# Substitutions in a nanobody against a GIY-YIG domain protein

A tryptophan on a helix marks the binding site on this target, a bacterial GIY-YIG domain-containing protein. All structures and binding outcomes here are computed, and none has been checked by experiment.

Target sequence: MNKSSYVYILASGLNGTLYVGVTSNLIKRVWQHREGLADGFSKQYGVKNLVWYEVHAEIAEAIRREKQIKKWDRRWKLELIQKSNPRWLDLYADITS

Starting nanobody (VHH) sequence: EVQLVESGGGLVQPGRSLTLSCAASGSITDINHMGWYRQAPGKQRELVAAIFRDITIYADSVKGRFTISRDNAKNSIYLQMNSLRPEDTALYYCARIDFYSGWKYYWGQGTQVTVSS

Predicted complex (target, then binder):
């Protein structure tokens, strides 16, 4: 069974604090963040909204991509978000439909 | 109009088991997005377990002891609570979670679980 891997960005709100992660189960992982079960930083700073994600066929590629994005200046992370999601909408409803 | 009715709470000794039930009714016809939360005196309400389709999430404090399940035919979810501890004492709430309306929660009235010698 082939599983996709995802690199994702959470935000605390419009132009807010950002969290970058990688997972094989985007729905579950974002839900865990939302409920304060995933990461102390995301819980502490209220970083709950899924604002960007990217699908990869292989976990190794997703991990490499996540590491790259984590090292970027904030401006470049904002460009990713704003290109596809200029209103910073919470994308969770989209991935659960 | 969503109605959630919890049952199965009670007073039990440490190490024992309880099963909580939550029946959903009213205008809701699916229970795909459901959870159990609890609130102990002086503490904030916290997630215990939740279920969406085939995905389950659990608080670390209950992993391996509690199991959430769903019976679509009875429009109900359950929480099997094994190896109960005094720190599990709380008012347990069933919740319906609506991701499509910006993470809205619909709560039941709660059922009390007390674990004491």
């Amino acid at each position: 069974m082939n599983k996709s891997s995802y690199v994702y960005i959470l935000a605390s709100g419009l132009n807010g604090t950002l969290y970058v992660g990688v997972t094989s189960n985007l729905i579950k992982r974002v839900w865990q963040h939302r409920e304060g079960l995933a990461d102390g930083f995301s819980k502490q700073y209220g970083v709950k909204n899924l604002v960007w994600y990217e699908v990869h066929a292989e976990i190794a590629e997703a991990i490499r991509r996540e590491k790259q994005i984590k090292k970027w200046d904030r401006r470049w992370k904002l460009e990713l978000i704003q290109k596809s999601n200029p209103r910073w909408l919470d994308l969770y409803a989209d991935i659960t439909s | 109009e969503v109605q959630l009715v919890e049952s199965g709470g009670g007073l039990v000794q440490p190490g024992r088991s309880l099963t909580l039930s939550c029946a959903a009714s009213g205008s809701i016809t699916d229970i795909n997005h459901m959870g159990w939360y609890r609130q102990a005196p002086g503490k904030q309400r916290e997630l215990v377990a939740a279920i969406f389709r085939d995905i389950t999430i659990y608080a670390d404090s209950v992993k391996g002891r509690f199991t959430i399940s769903r019976d679509n035919a009875k429009n109900s979810i359950y929480l099997q609570m094994n190896s109960l501890r005094p720190e599990d004492t709380a008012l347990y709430y069933c919740a319906r979670i609506d991701f499509y309306s910006g993470w809205k929660y619909y709560w039941g009235q709660g059922t009390q679980v007390t674990v004491s010698s």

Numbering is sequential along each chain and follows no antibody scheme. The target's tryptophan, Trp31, shares a helical stretch with Ile27, Lys28, Gln32, Arg34 and Glu35, while another presents Tyr92, Ala93 and Thr96. Every substitution is in the binder, either in its binding loops (CDR1 to CDR3) or at their edges, and each trial starts from the best design so far.

## Trial 1: A50V and R53L

True or false: would the A50V and R53L variant outperform the starting design in binding the target?

Prediction: False, it would fall far short. In CDR2, Ala50 rests against target Trp31, and the binder's Arg53 hydrogen-bonds to the backbone of target Thr96. The variant cannot be placed reliably, so crowding by valine and loss of that bond are only possible causes. The starting design stays.

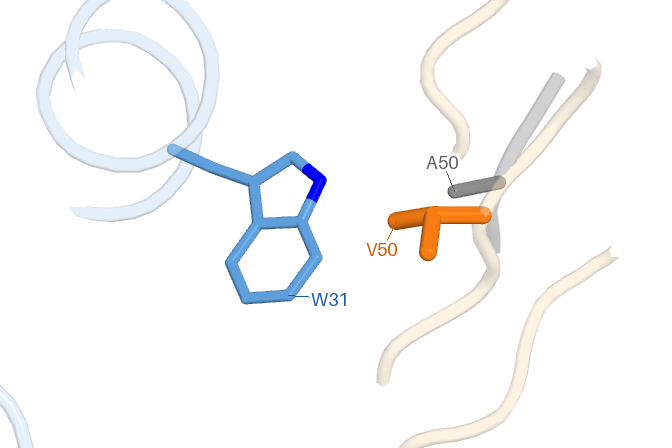
A50V beside target Trp31, with the old side chain gray, the new one orange and the target blue. Throughout, dashed lines are the polar contacts of just the one model drawn; a bond that most other predictions lack is treated as absent in the text.

## Trial 2: W103I

Does W103I make this nanobody a better binder?

Prediction: No, a far worse one. Trp103 in CDR3 lies against the target's Trp31, Arg34 and Tyr92 and hydrogen-bonds to its Asp90. No dependable pose emerges for the variant, but isoleucine cannot donate that bond and is probably too small to span those residues. Trp103 stays.

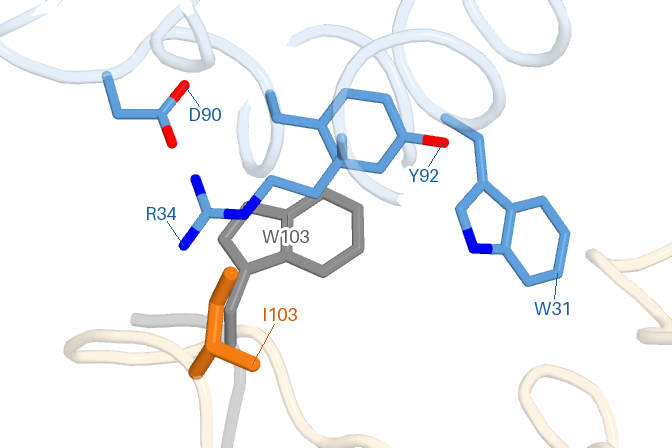
W103I laid onto the earlier design's pose, with target Trp31, Arg34, Asp90 and Tyr92.

## Trial 3: I57V and Y105D

What do I57V and Y105D do to the interaction with the target?

Prediction: They loosen it greatly and are dropped. Ile57 in CDR2 contacts target Lys28, Trp31 and Gln32, while Tyr105 in CDR3 hydrogen-bonds to target Glu35. The variant's placement is uncertain. Valine offers less surface and aspartate could repel the glutamate, so either may contribute.

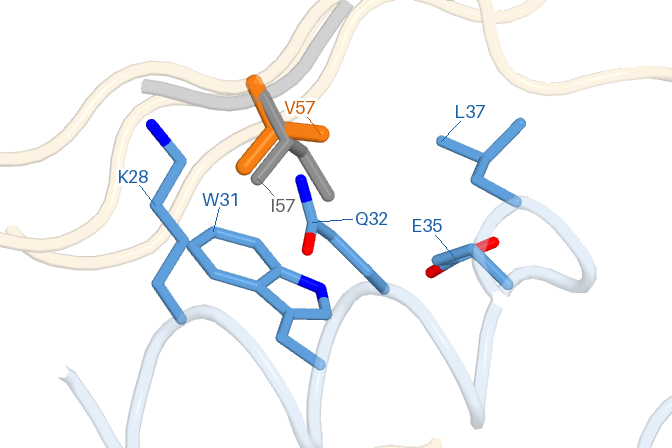
I57V laid onto the earlier design's pose, with target Lys28, Trp31, Gln32, Glu35 and Leu37.

## Trial 4: Y100R

Is there any binding penalty from Y100R?

Prediction: None; it is a bonus. Tyr100 in CDR3 sits against target Ala93, which the arginine only grazes, so the contacts do not explain the gain. The variant becomes the best design so far.

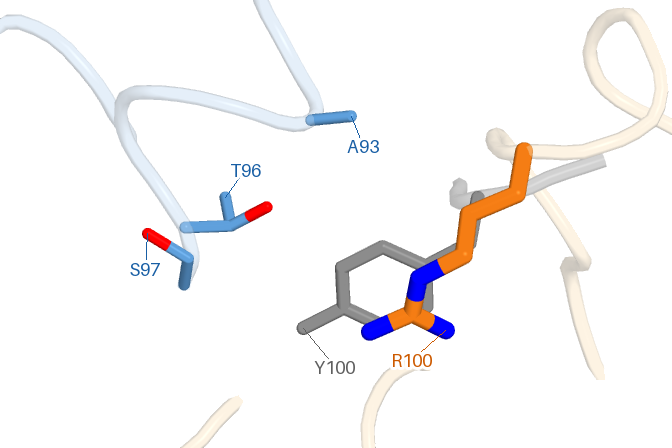
Y100R with target Ala93, Thr96 and Ser97.

## Trial 5: R53T

If we swap in R53T, does the binder hold onto the target any differently?

Prediction: Yes, it loses some hold. Arg53 in CDR2 hydrogen-bonds to the target backbone at Thr96 and Ser97. Threonine makes no lasting contact, probably because it is too short to reach. Arg53 stays.

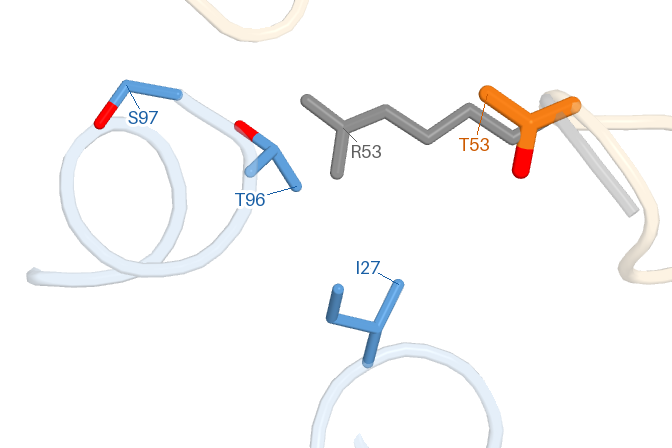
R53T with target Ile27, Thr96 and Ser97.

## Trial 6: I51R and F52L

Suppose we introduce I51R and F52L. What happens to binding?

Prediction: It decreases sharply, and neither is kept. In CDR2, Arg51 loses isoleucine's faint contact with target Trp31. The binder's Phe52 spans target Ile27, Trp31 and Thr96, whereas leucine reaches only Trp31. Binder Ile57 also leaves target Gln32. The missing ring is a plausible cause, though the pair cannot be separated.

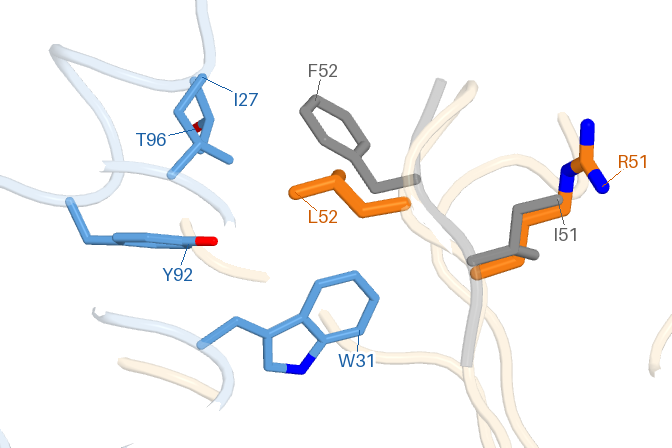
F52L and I51R with target Ile27, Trp31, Tyr92 and Thr96.

## Trial 7: I97V

True or false: would the I97V variant bind the target better than the best design so far?

Prediction: False, the two would roughly tie. Ile97 in CDR3 touches target Trp31, and the shorter valine has no consistent contact, suggesting that this touch contributes little. Ile97 stays.

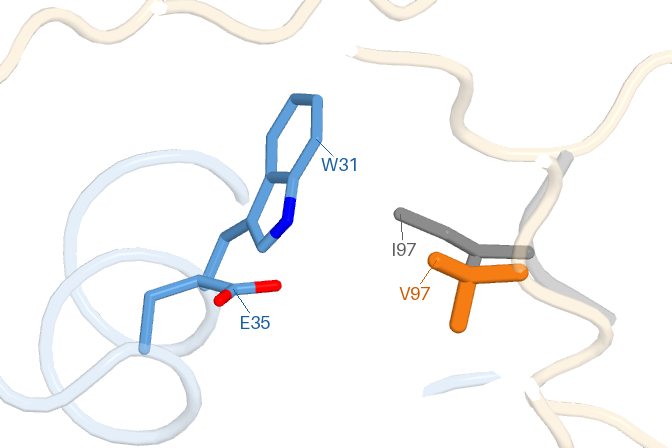
I97V with target Trp31 and Glu35.

## Trial 8: F99K and W103Q

Do F99K and W103Q make a better binder?

Prediction: No, a worse one, so both are dropped. Phe99 in CDR3 covers target Tyr92, Ala93 and Thr96, while lysine only brushes Thr96. Binder Gln103 keeps none of tryptophan's contacts. The binder also loses Ile97's contact with target Trp31 and the bonds from its Tyr37 and Tyr105 to target Glu35. Flexible polar chains seem poor replacements for these rings.

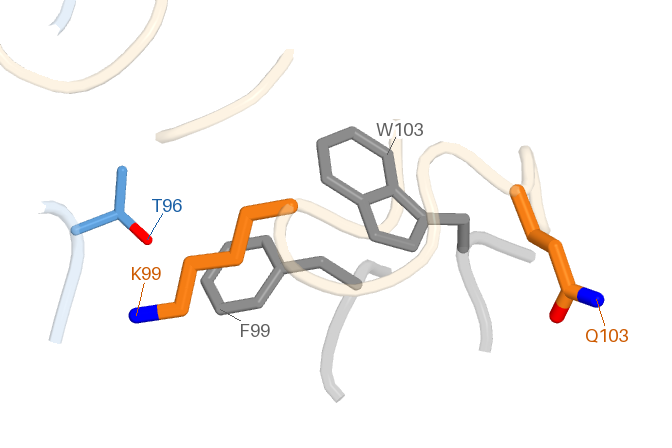
F99K and W103Q with target Thr96, the old binder laid onto the new pose.

## Trial 9: Y105F

What does Y105F do to the interaction with the target?

Prediction: It loosens the interaction. Without the hydroxyl, this CDR3 residue cannot hydrogen-bond to target Glu35 and scarcely meets it. Binder Ile57 and Ile97 also part from target Gln32 and Trp31, respectively. Because the ring is preserved, the result points to the hydroxyl as useful. Tyr105 stays.

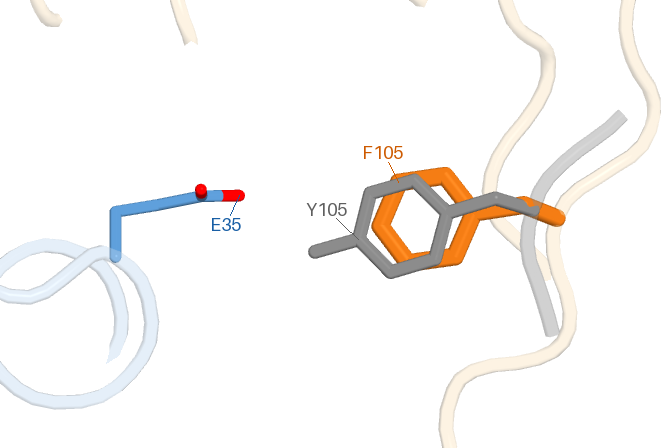
Y105F with target Glu35.

## Trial 10: F52Y and F99Y

Is there any binding penalty from F52Y and F99Y?

Prediction: None; they bring a gain, and both carry forward. Each ring keeps its contacts and adds a hydrogen bond to target Thr96, with Tyr52 in CDR2 bonding to the backbone. Binder Arg53 loses its own bond to that backbone, while binder Arg100 settles against target Ala93. Either hydroxyl could help by adding a polar link without sacrificing packing.

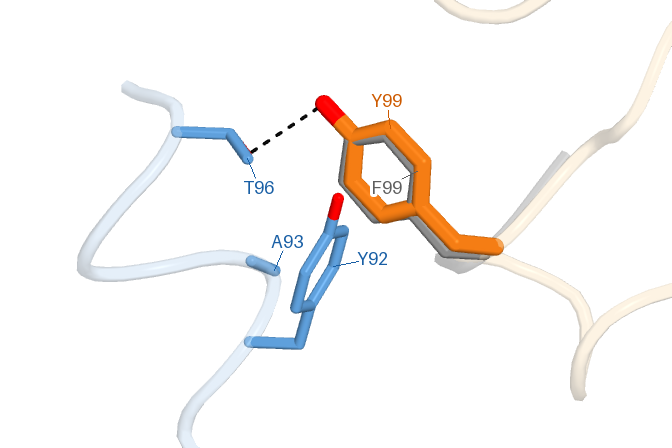
F99Y with target Tyr92, Ala93 and Thr96.

## Trial 11: I97A

If we swap in I97A, does the binder's hold change?

Prediction: Not really, and Ile97 stays. Alanine gives up the contact with target Trp31, and other contacts shift. For example, binder Arg53 replaces Tyr52 in bonding to target Thr96, and binder Ile57 gains target Glu35 and Leu37. As with valine, bulk at this CDR3 position appears dispensable.

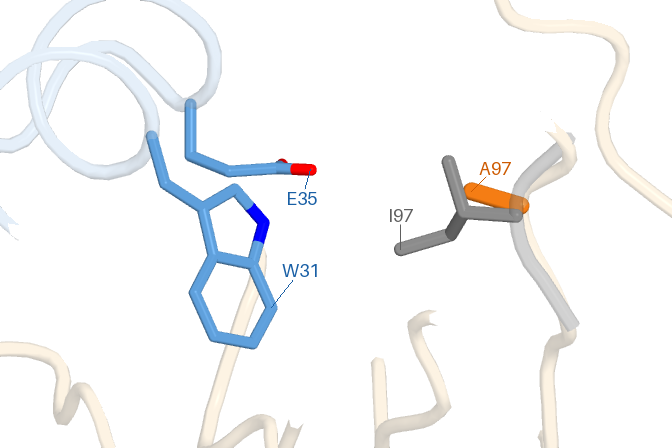
I97A with target Trp31 and Glu35.

## Trial 12: I51Y and Y52T

Suppose I51Y and Y52T go in together. What happens to binding?

Prediction: It falls steeply, and the pair is discarded. In CDR2, Tyr51 lacks isoleucine's light touch on target Trp31. Binder Thr52 still meets target Thr96 but loses the backbone bond and the contacts with target Ile27 and Trp31. His33 in CDR1 also leaves target Trp31 and Tyr92. A ring at position 51 apparently cannot stand in for one at 52.

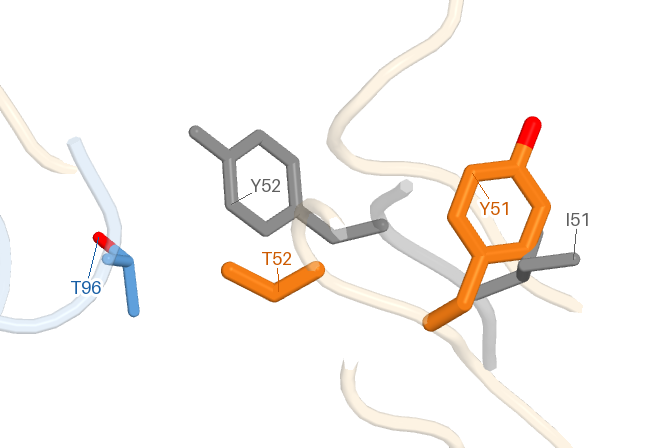
Y52T and I51Y with target Thr96, the old binder laid onto the new pose.

## Trial 13: I55L and Y99F

True or false: would the I55L and Y99F variant outperform the best design so far?

Prediction: False, it would underperform by a wide margin and is not kept. Leu55 in CDR2 retains target Ile27 and Lys28 but loses Trp31. Phe99 in CDR3 loses target Ala93 and the bond to Thr96. Binder His33 and Arg100 also leave target Tyr92 and Ala93, respectively. Altered branching, the missing hydroxyl or both may be responsible.

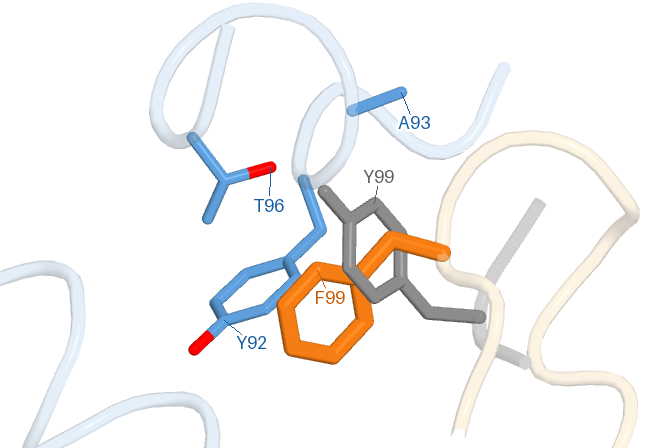
Y99F with target Tyr92, Ala93 and Thr96.

## Trial 14: I55D

Does I55D make this nanobody a better binder?

Prediction: No, a worse one. Ile55 in CDR2 nestles against target Ile27, Lys28 and Trp31. Aspartate keeps only Lys28 and adds a hydrogen bond to target Asn25, while binder Trp103 loses target Trp31. The new bond seems not to repay the lost hydrophobic contact, and Ile55 stays.

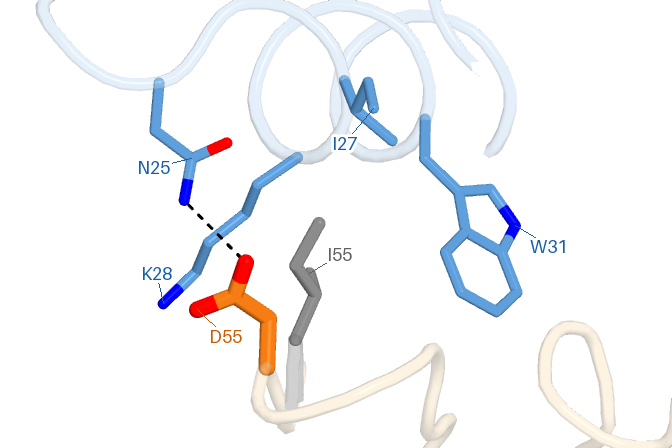
I55D with target Asn25, Ile27, Lys28 and Trp31.

## Trial 15: Y99F and W103F

What do Y99F and W103F do to the interaction?

Prediction: They weaken it greatly, and neither is retained. Both CDR3 rings keep most of their packing, but Phe99 cannot bond to target Thr96, nor binder Phe103 to target Asp90. Binder His33 and Thr56 also lose their bonds to target Tyr92 and Lys28, respectively. Aromatic bulk alone appears insufficient for this pair.

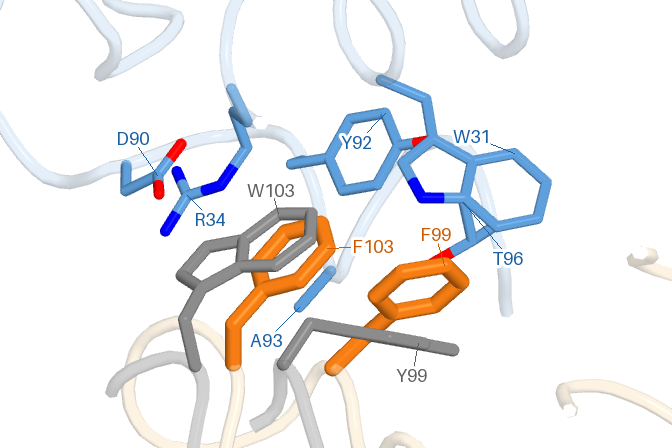
W103F and Y99F with target Trp31, Arg34, Asp90, Tyr92, Ala93 and Thr96.

## Trial 16: R100L and Y105S

Is there any binding penalty from R100L and Y105S?

Prediction: Yes, there is a penalty, and both are dropped. In CDR3, Leu100 loses target Ala93, and Ser105 loses the bond to target Glu35. Among other losses, Tyr37 in the binder's framework stops packing against that glutamate. Serine's hydroxyl probably falls short of where tyrosine's reaches, though leucine may share the cost.

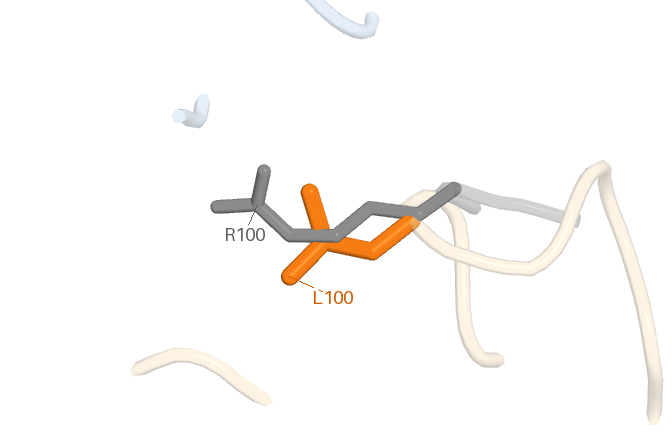
R100L with the old binder laid onto the new pose and no target residue close enough to draw.

## Trial 17: M34I and I51Q

If we swap in M34I and I51Q, does the binder hold on any differently?

Prediction: Not really, and neither is adopted. Met34 in CDR1 and Ile51 in CDR2 only skim target Trp31. Glutamine keeps that marginal contact, while the new isoleucine has none that persists. This tolerance hints that position 52 drives the losses in trials 6 and 12, although arginine or tyrosine at 51 could carry its own cost.

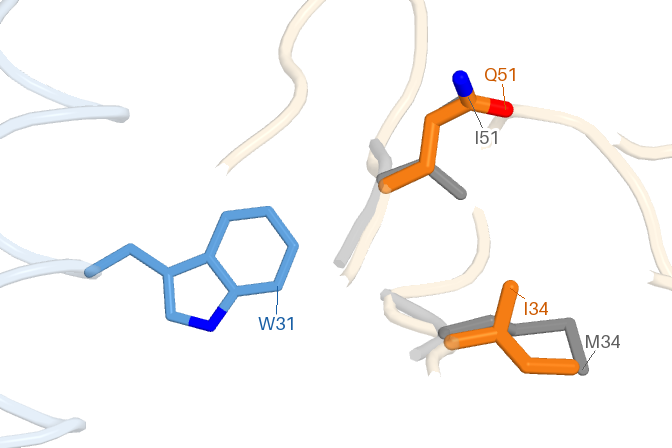
I51Q and M34I with target Trp31.

## Trial 18: H33M and Y52F

Suppose we introduce H33M and Y52F. What happens to binding?

Prediction: It increases, and both carry forward. Met33 in CDR1 keeps histidine's packing against target Trp31 and Tyr92, without the bond to Tyr92. Phe52 in CDR2 keeps its packing but gives up the backbone bond to target Thr96, which binder Arg53 regains while also lying against that residue. Binder Ile57 gains target Leu37. Methionine may fit the two aromatic rings better, but neither substitution is tested alone.

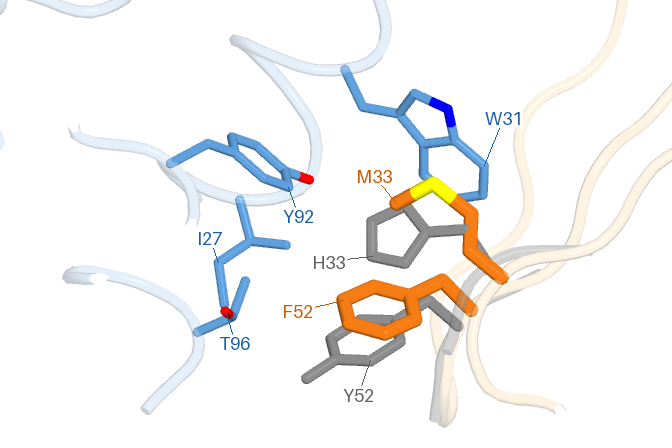
Y52F and H33M with target Ile27, Trp31, Tyr92 and Thr96.

## Trial 19: M33V and W103T

True or false: would the M33V and W103T variant outperform the best design so far?

Prediction: False, it would do far worse and is discarded. Val33 in CDR1 reaches target Trp31 but not Tyr92. Thr103 in CDR3 trades all of tryptophan's contacts for a glancing one with target Arg34. Both side chains are probably too short to bridge the two helical stretches.

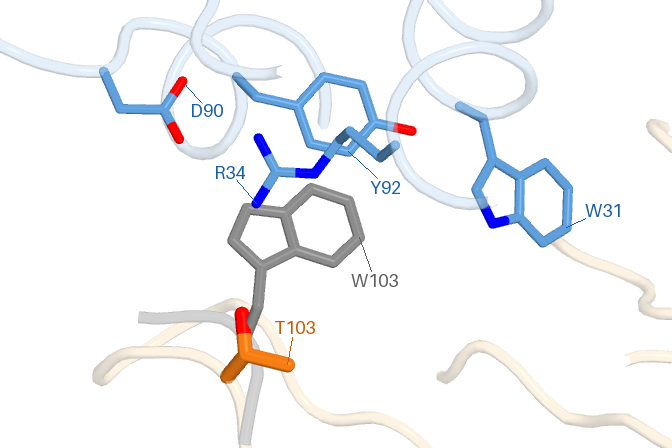
W103T with target Trp31, Arg34, Asp90 and Tyr92.

## What this target wants from a binder

The best design overall carries H33M, F99Y and Y100R. It is predicted to bind far better than the start, with a confidently modelled interface.

Final sequence: EVQLVESGGGLVQPGRSLTLSCAASGSITDINMMGWYRQAPGKQRELVAAIFRDITIYADSVKGRFTISRDNAKNSIYLQMNSLRPEDTALYYCARIDYRSGWKYYWGQGTQVTVSS

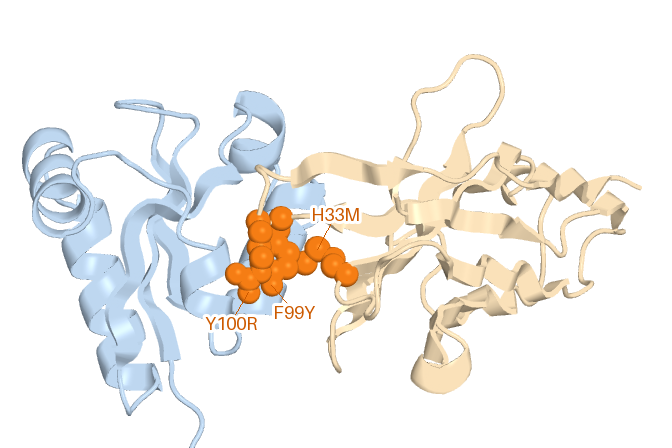
The final complex, with the target pale blue, the binder pale orange and side chains that differ from the start as orange spheres.

The predictions favor a hydrophobic collar around target Trp31, formed by the binder's Met33, Ala50, Phe52, Ile55, Ile57 and Trp103. Position 52 does well with either phenylalanine or tyrosine, and single substitutions support isoleucine at 55 and tryptophan at 103. The evidence for positions 33, 50, 52, 57 and 99 comes only from pairs.

Around that core, they favor hydrogen-bond donors with enough reach: binder Trp103 to target Asp90, binder Tyr105 and the untested Tyr37 to target Glu35, and binder Tyr99 and Arg53 to target Thr96. Arginine is preferred to tyrosine at binder position 100 for reasons the contacts leave open, while positions 34, 51 and 97 tolerate some change.

The predictions argue against replacing the binder's rings at 52, 99 and 103 with nonaromatic side chains, shortening Arg53, removing the hydroxyl of Tyr105, or placing aspartate at 55 beside the target's hydrophobic patch.